Nanobody changes at a loop-rich site on Staphylococcus PtpB

A phenylalanine on a surface loop stands at the center of this site on PtpB, a low molecular weight protein-tyrosine-phosphatase from Staphylococcus. All structures and outcomes here come from computation, and none has been checked by experiment.

Target sequence: MRIIFVCTGNTCRSPMAESIAKHLLPEHQIESRGLFAVSQQTISKHAQTILEKHHLELPTNAQPFTKDDLTADLILTMTQEHLGLLIQSFGSYPQMDTLSHFVQETGDIKDPYGLALDVYEETYQQLARKINKIVKDKLV

Starting nanobody: QLQLVESGGGLVQAGGSMRLSCAASGSSIGNIDGWHRQAPGKQRELVAAINSVGSSSDDSVKGRFTISRDNTKNTVYLQMNSLKVEDTAVYYCARVDLVRGDKVYWGQGTQVTVSS

Here is the predicted structure of the unmutated complex.
Amino acid sequence: MRIIFVCTGNTCRSPMAESIAKHLLPEHQIESRGLFAVSQQTISKHAQTILEKHHLELPTNAQPFTKDDLTADLILTMTQEHLGLLIQSFGSYPQMDTLSHFVQETGDIKDPYGLALDVYEETYQQLARKINKIVKDKLV
Amino acid sequence: QLQLVESGGGLVQAGGSMRLSCAASGSSIGNIDGWHRQAPGKQRELVAAINSVGSSSDDSVKGRFTISRDNTKNTVYLQMNSLKVEDTAVYYCARVDLVRGDKVYWGQGTQVTVSS
């Protein structure tokens, strides 16, 4: 499957989700995008530090979400506001959801941008737990 | 709260230039500013984005459109050069307030019409 994780800038949350999911779903095509991404921007230093701490490969640089990404099998946003913006810009499609709702949970993945390294670790743990539920419950 | 007002749109001949401005009012400064456009019957698309680290433009306008901002005036600009008829759209500025959980603020939009 081709799975795309979406956040705002593609430098904090969705890049970490990409790296986690690539590790847990090596047979799938895993990507990330930002709705306001500055193209080719490197991911945040704190996100890099957390991914390296957990022995994960770093993701690709920031890329904006475009209409060509609508061909993905699954499009998972970090927040309800991201999902709303995605739908407003591109229309509603059945493969679009929030990560949390897709794994039958509540709660948005809050942006750690500008906060301490330990907040990035908390975001990582939240993402890892929810992505593990994709592996166990949604994709076999 | 934060309000965005676009200006500078209008009619221009193909090959011409135009500068759009987006004046922000209110005390909040977003971390990411962008320009989007929507042509009739088409999806809204990100044209350019800027943050504290850098800026980029969509490939369809790369080399022709440049986003910039003046933080002392709380104003964001889109310089559009070598305009083509297919650039005809309503242009919206947007600001993302990362402190407020990814809240997006939109302007009202300004029409740009490129005639042959």

Residues are numbered sequentially along each chain, without an antibody scheme. The phenylalanine is target Phe36, surrounded by binder Ile32, His36, Leu46, Ala94, Val96 and Val104. Each candidate is made from, and compared with, the best design so far, called the template.

The first candidate, K103Y, replaces a CDR3 lysine that grazes target Glu81. It is predicted to bind far worse and has no reliable pose. A bulky tyrosine may fit poorly beside the acidic helix residue, although so light a contact hardly explains the loss.

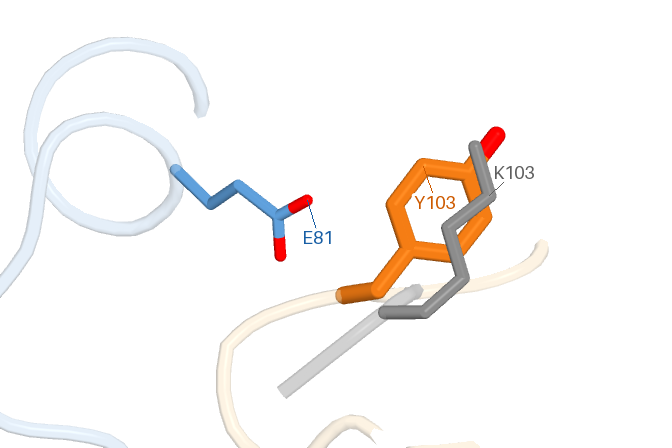
K103Y beside target Glu81, with the old side chain gray, the new one orange and target residues blue. The close-ups each come from a single predicted structure, whose polar contacts are dashed; the discussion ignores those that don't recur across predictions.

S56Q lengthens a CDR2 serine that rests against target Val38 and Ser39 and hydrogen bonds to the Ser39 backbone. The change is predicted to be deleterious, leaving the binder's placement uncertain. Glutamine is probably too long to reproduce a hydroxyl's close approach to the main chain.

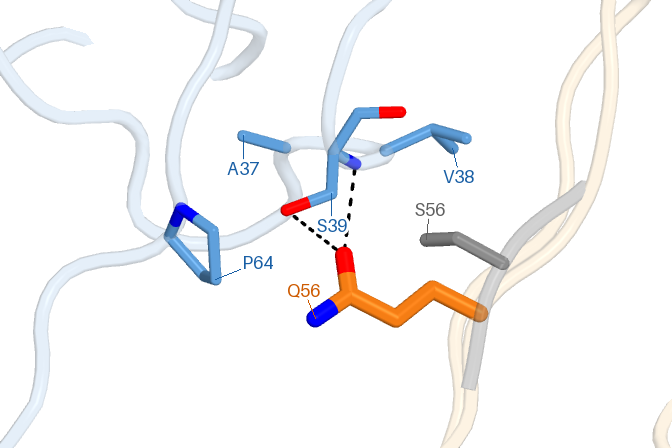
S56Q with target Ala37, Val38, Ser39 and Pro64.

A49L, N51L and V53A come together in CDR2. Binder Ala49 brushes target Phe36, Ala37 and Val38, while Asn51 hydrogen bonds to target Gln41 and Val53 leans on it. Predicted binding is far worse, with no dependable complex. Leucine cannot make the asparagine's side-chain bond and may crowd position 49, but the causes cannot be separated.

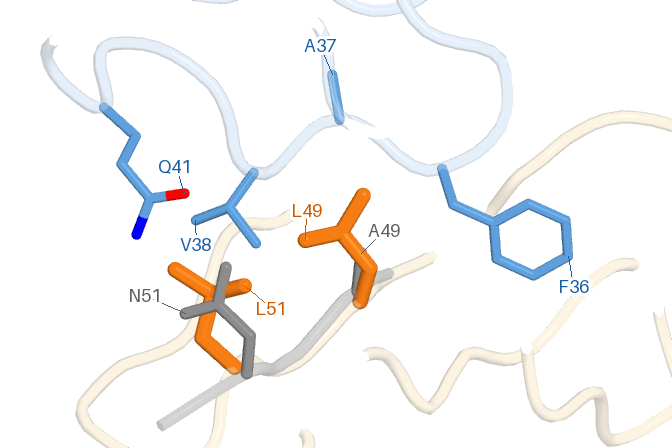
A49L and N51L with target Phe36, Ala37, Val38 and Gln41.

The next candidate combines V53N, G54Y and D102H. Val53 contacts target Gln41, and Gly54 skims Val38 and Gln41. In CDR3, Asp102 forms a salt bridge with target Arg13, hydrogen bonds to Thr8 and touches His82, close to the like-charged Asp111. This candidate is predicted to bind worse, and its pose is unresolved. Losing the charge that pairs with Arg13 is one plausible contributor.

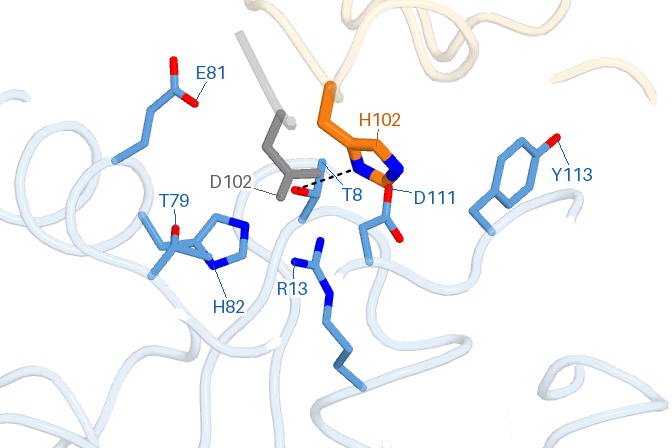
D102H among target residues including Thr8, Arg13, His82 and Asp111.

V104D puts an acid in place of a CDR3 valine lying against target Phe36. It is predicted to be strongly deleterious, and no trustworthy pose emerges. Burying a carboxylate beside a nonpolar ring probably strips away its water with little compensation.

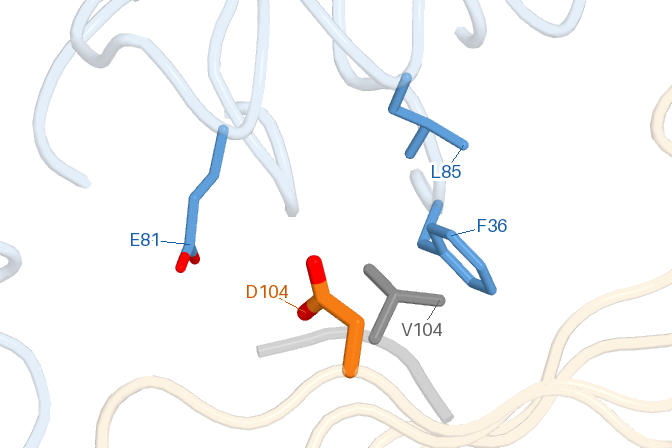
V104D with target Phe36, Glu81 and Leu85.

V53I slightly enlarges the CDR2 valine that contacts target Gln41. The change is predicted to be neutral and is not kept. Ile53 holds the same contact, and binder Ala49 now meets target Val38. There seems to be room for the extra carbon but little reward.

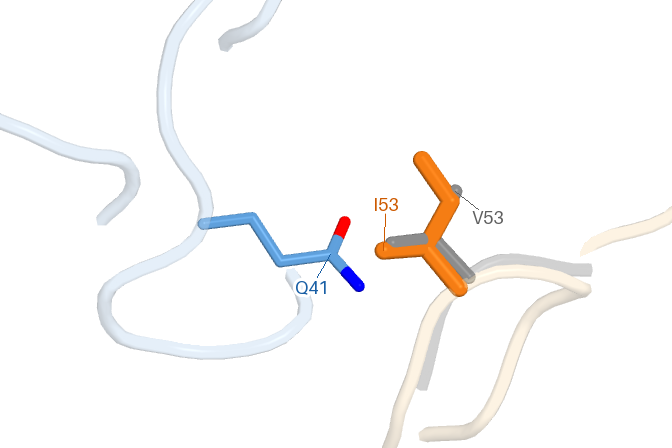
V53I beside target Gln41.

K103H exchanges the lysine at the edge of target Glu81 for histidine. Predicted binding is about the same, so the template stands. His103 packs against Glu81 and hydrogen bonds to it through both backbone and side chain. Binder Val104 reaches target Leu85, while binder Leu98 leaves target Thr8. These shifts may cancel, and the lysine's charge appears dispensable.

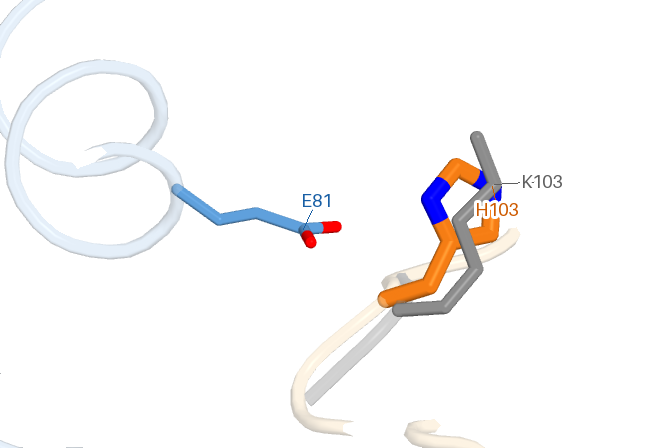
K103H beside target Glu81.

V96E alters a CDR3 valine nestled against target Thr8 and Phe36. The candidate is predicted to bind far worse and cannot be placed with confidence. As at position 104, a charge near the ring is probably costly, and target Asp111 may add repulsion.

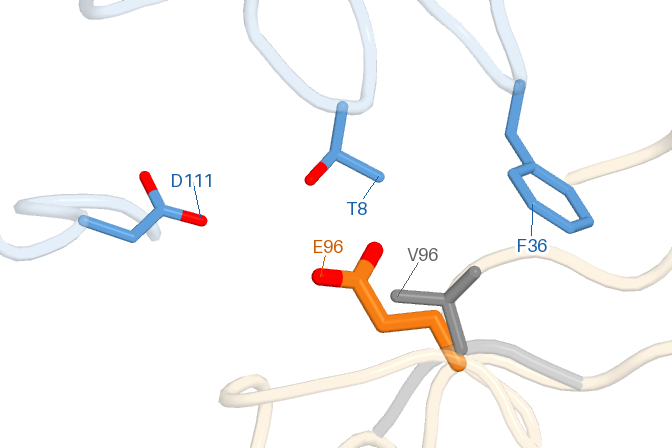
V96E with target Thr8, Phe36 and Asp111.

G54Y, S56G and V104T replace the glycine near target Val38 and Gln41, the serine bonded to target Ser39, and the valine on target Phe36. Together they are predicted to be strongly deleterious, with no settled pose. Added bulk at 54 or the missing hydroxyl at 56 could be responsible, though no change is isolated.

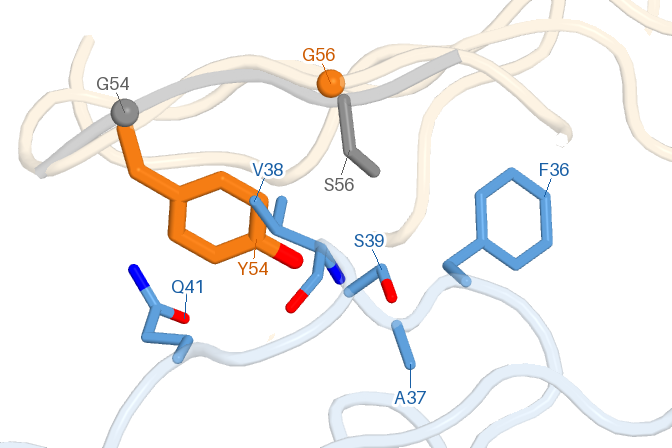
G54Y and S56G with target residues including Val38, Ser39 and Gln41.

V99R changes a CDR3 valine that has no lasting contact with the target. This candidate is predicted to bind better and becomes the template. Arg99 also lacks a steady partner, and binder Leu98 slips off target Thr8, so the contacts do not explain the gain.

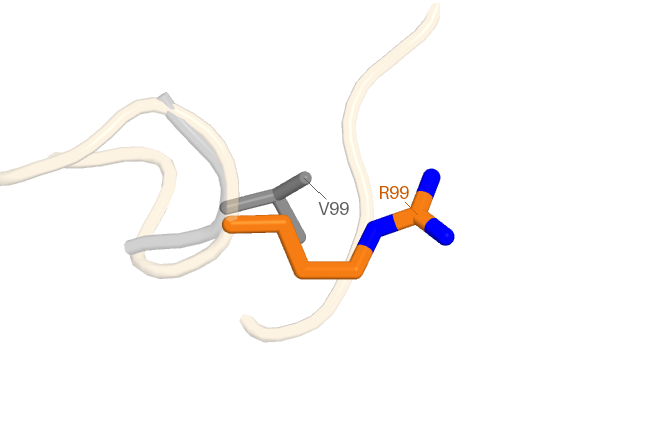
Close-up of V99R on the binder.

On the Arg99 template, I32V trims a CDR1 isoleucine that touches target Phe36. The change is predicted to be beneficial and is carried forward. Val32 meets both Phe36 and target Thr8, binder Leu98 returns to Thr8, and Arg99 hydrogen bonds to the backbone of target Tyr113. The smaller hydrophobic side chain may let the loops seat more closely.

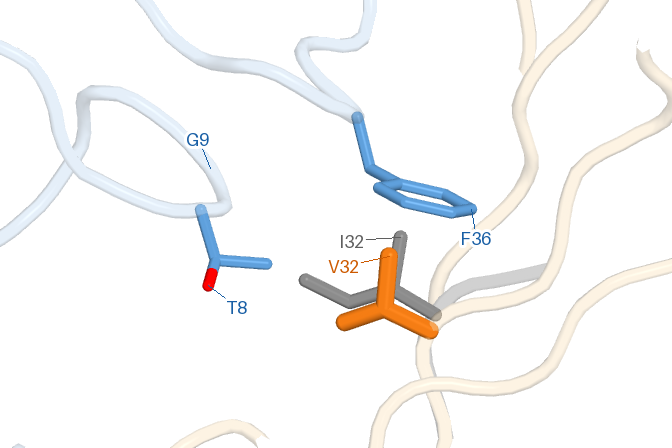
I32V with target Thr8, Gly9 and Phe36.

S56P substitutes proline for the serine held against target Val38 and Ser39. Binding is predicted to be far worse. Pro56 makes no stable contact, and binder Gln43 loses its bond to the backbone of target Phe90, although Asp102 gains one to target His82. Like glutamine and glycine, proline lacks the short hydroxyl that seems to anchor this loop.

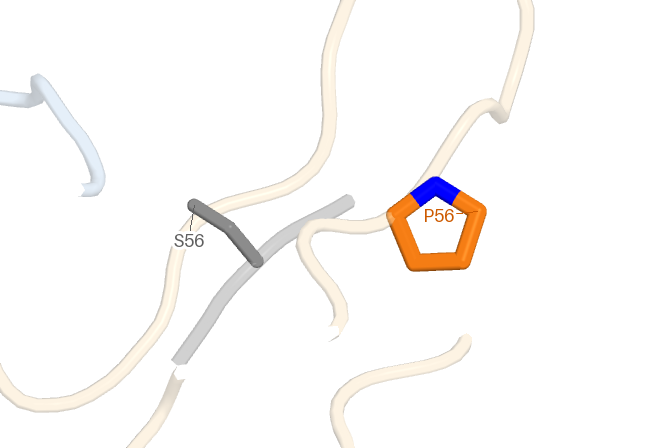
Close-up of S56P on the binder.

S52D, V53D and V104T alter a CDR2 serine grazing target Tyr113 and the valines on target Gln41 and Phe36. The combination is predicted to bind better, and all three changes enter the template. Asp52 and Asp53 touch the target only lightly, while Thr104 stays on Phe36 and adds a backbone hydrogen bond to target Glu81. Unlike aspartate, threonine is uncharged and shaped like valine, which probably preserves the packing. It cannot take sole credit, since it also appears in an earlier, unfavorable combination.

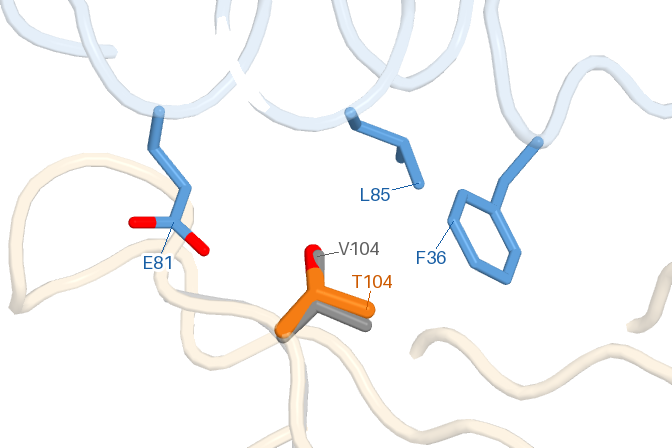
V104T with target Phe36, Glu81 and Leu85.

D33E, D52E and D102E each lengthen a binder acid. Asp33 in CDR1 brushes target Phe36, Asp52 brushes target Tyr113, and Asp102 pairs with target Arg13. The set is predicted to be deleterious. Glu102 keeps the salt bridge and bonds to target Thr8 and His82, but presses on Asp111. Binder Ala49, Leu98 and Lys103 lose their packing on target Phe36, Thr8 and Glu81, respectively. The longer acid at 102 may push the surfaces apart, though the other changes could contribute.

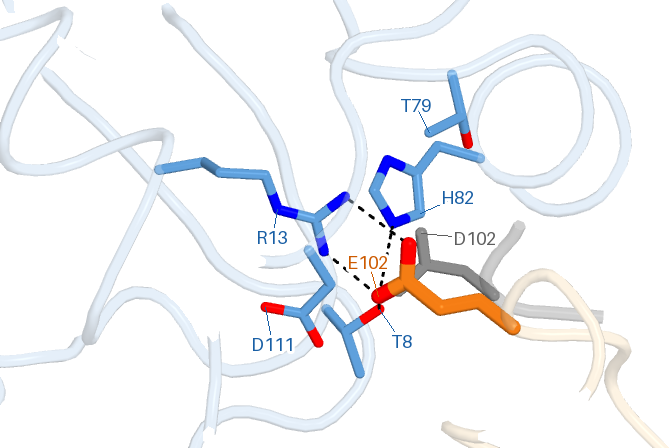
D102E with target Thr8, Arg13, Thr79, His82 and Asp111.

G34T, V96I and R99F affect a CDR1 glycine bordering target Phe36, the valine on target Thr8 and Phe36, and the arginine that now only skims target Tyr113 and Leu115. The candidate is predicted to bind far worse and yields no convincing pose. Extra bulk at 34 and 96 may overfill the space around Phe36, and losing Arg99 may also matter.

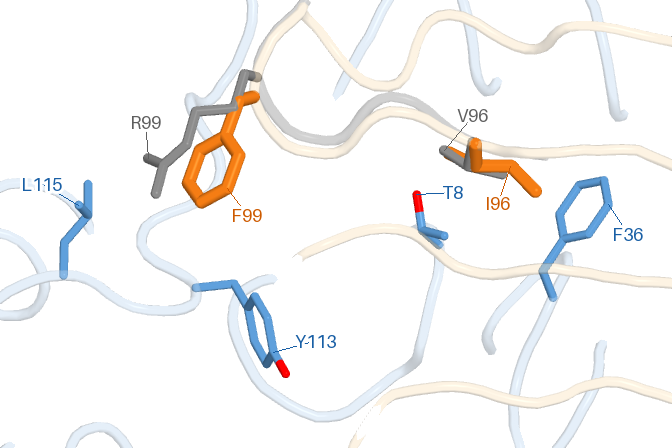
V96I and R99F with target Thr8, Phe36, Tyr113 and Leu115.

D102S removes the carboxylate that engages target Thr8, Arg13 and His82. On its own, it is predicted to be strongly deleterious. Ser102 trades those contacts for a hydrogen bond to target Asp111, and binder Ala49 and Leu98 come away from Phe36 and Thr8. The salt bridge and its neighboring contacts apparently outweigh any relief from repulsion.

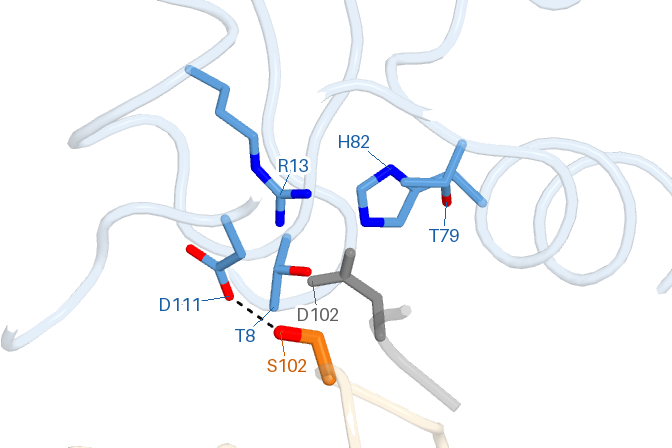
D102S with target Thr8, Arg13, Thr79, His82 and Asp111.

I29T, N31Y and R99L replace a CDR1 isoleucine with no regular target partner, an asparagine that packs against and hydrogen bonds to target Tyr113, and the arginine near target Tyr113 and Leu115. Predicted binding is far worse. None of the new residues holds a contact, and binder Lys103 leaves target Glu81, although binder Trp106 bonds to target Gln88. A weakened hold on Tyr113 is a plausible cause, but it is not tested alone.

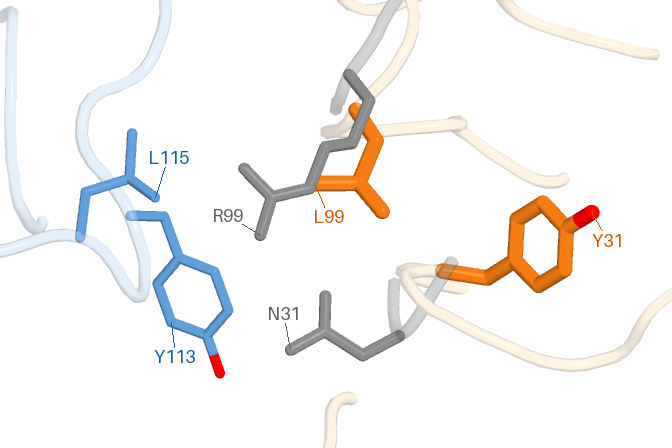
R99L and N31Y with target Tyr113 and Leu115.

The best design carries I32V, S52D, V53D, V99R and V104T. It is predicted to bind far better than the starting nanobody, with a confidently modelled interface.

Final sequence: QLQLVESGGGLVQAGGSMRLSCAASGSSIGNVDGWHRQAPGKQRELVAAINDDGSSSDDSVKGRFTISRDNTKNTVYLQMNSLKVEDTAVYYCARVDLRRGDKTYWGQGTQVTVSS

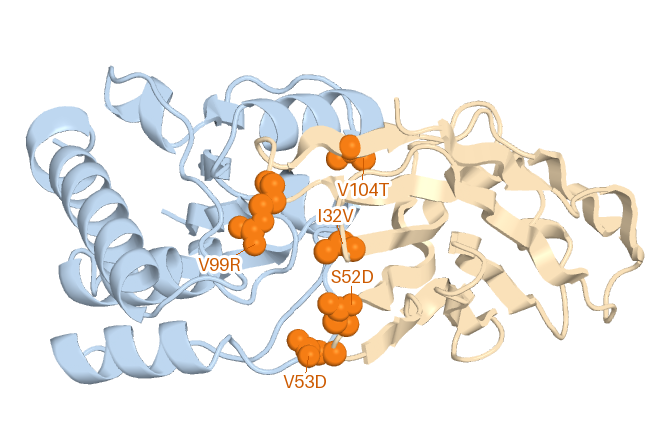
The final complex, with the target pale blue, the binder pale orange and side chains that differ from the start as orange spheres.

The predictions favor a snug, uncharged pocket around target Phe36, lined by binder Val32, Ala49, Ala94, Val96 and threonine or valine at 104, together with framework His36 and Leu46. Around it they favor short polar side chains: Asp102 for target Arg13 and Thr8, Ser56 for the Ser39 backbone and, less certainly, Asn31 for Tyr113 and Asn51 for Gln41. Arginine is preferred to valine at 99 for unclear reasons, while position 53 tolerates some variety. The predictions disfavor acids or added bulk in the Phe36 pocket, tyrosine at 103, and replacing Ser56 or Asp102.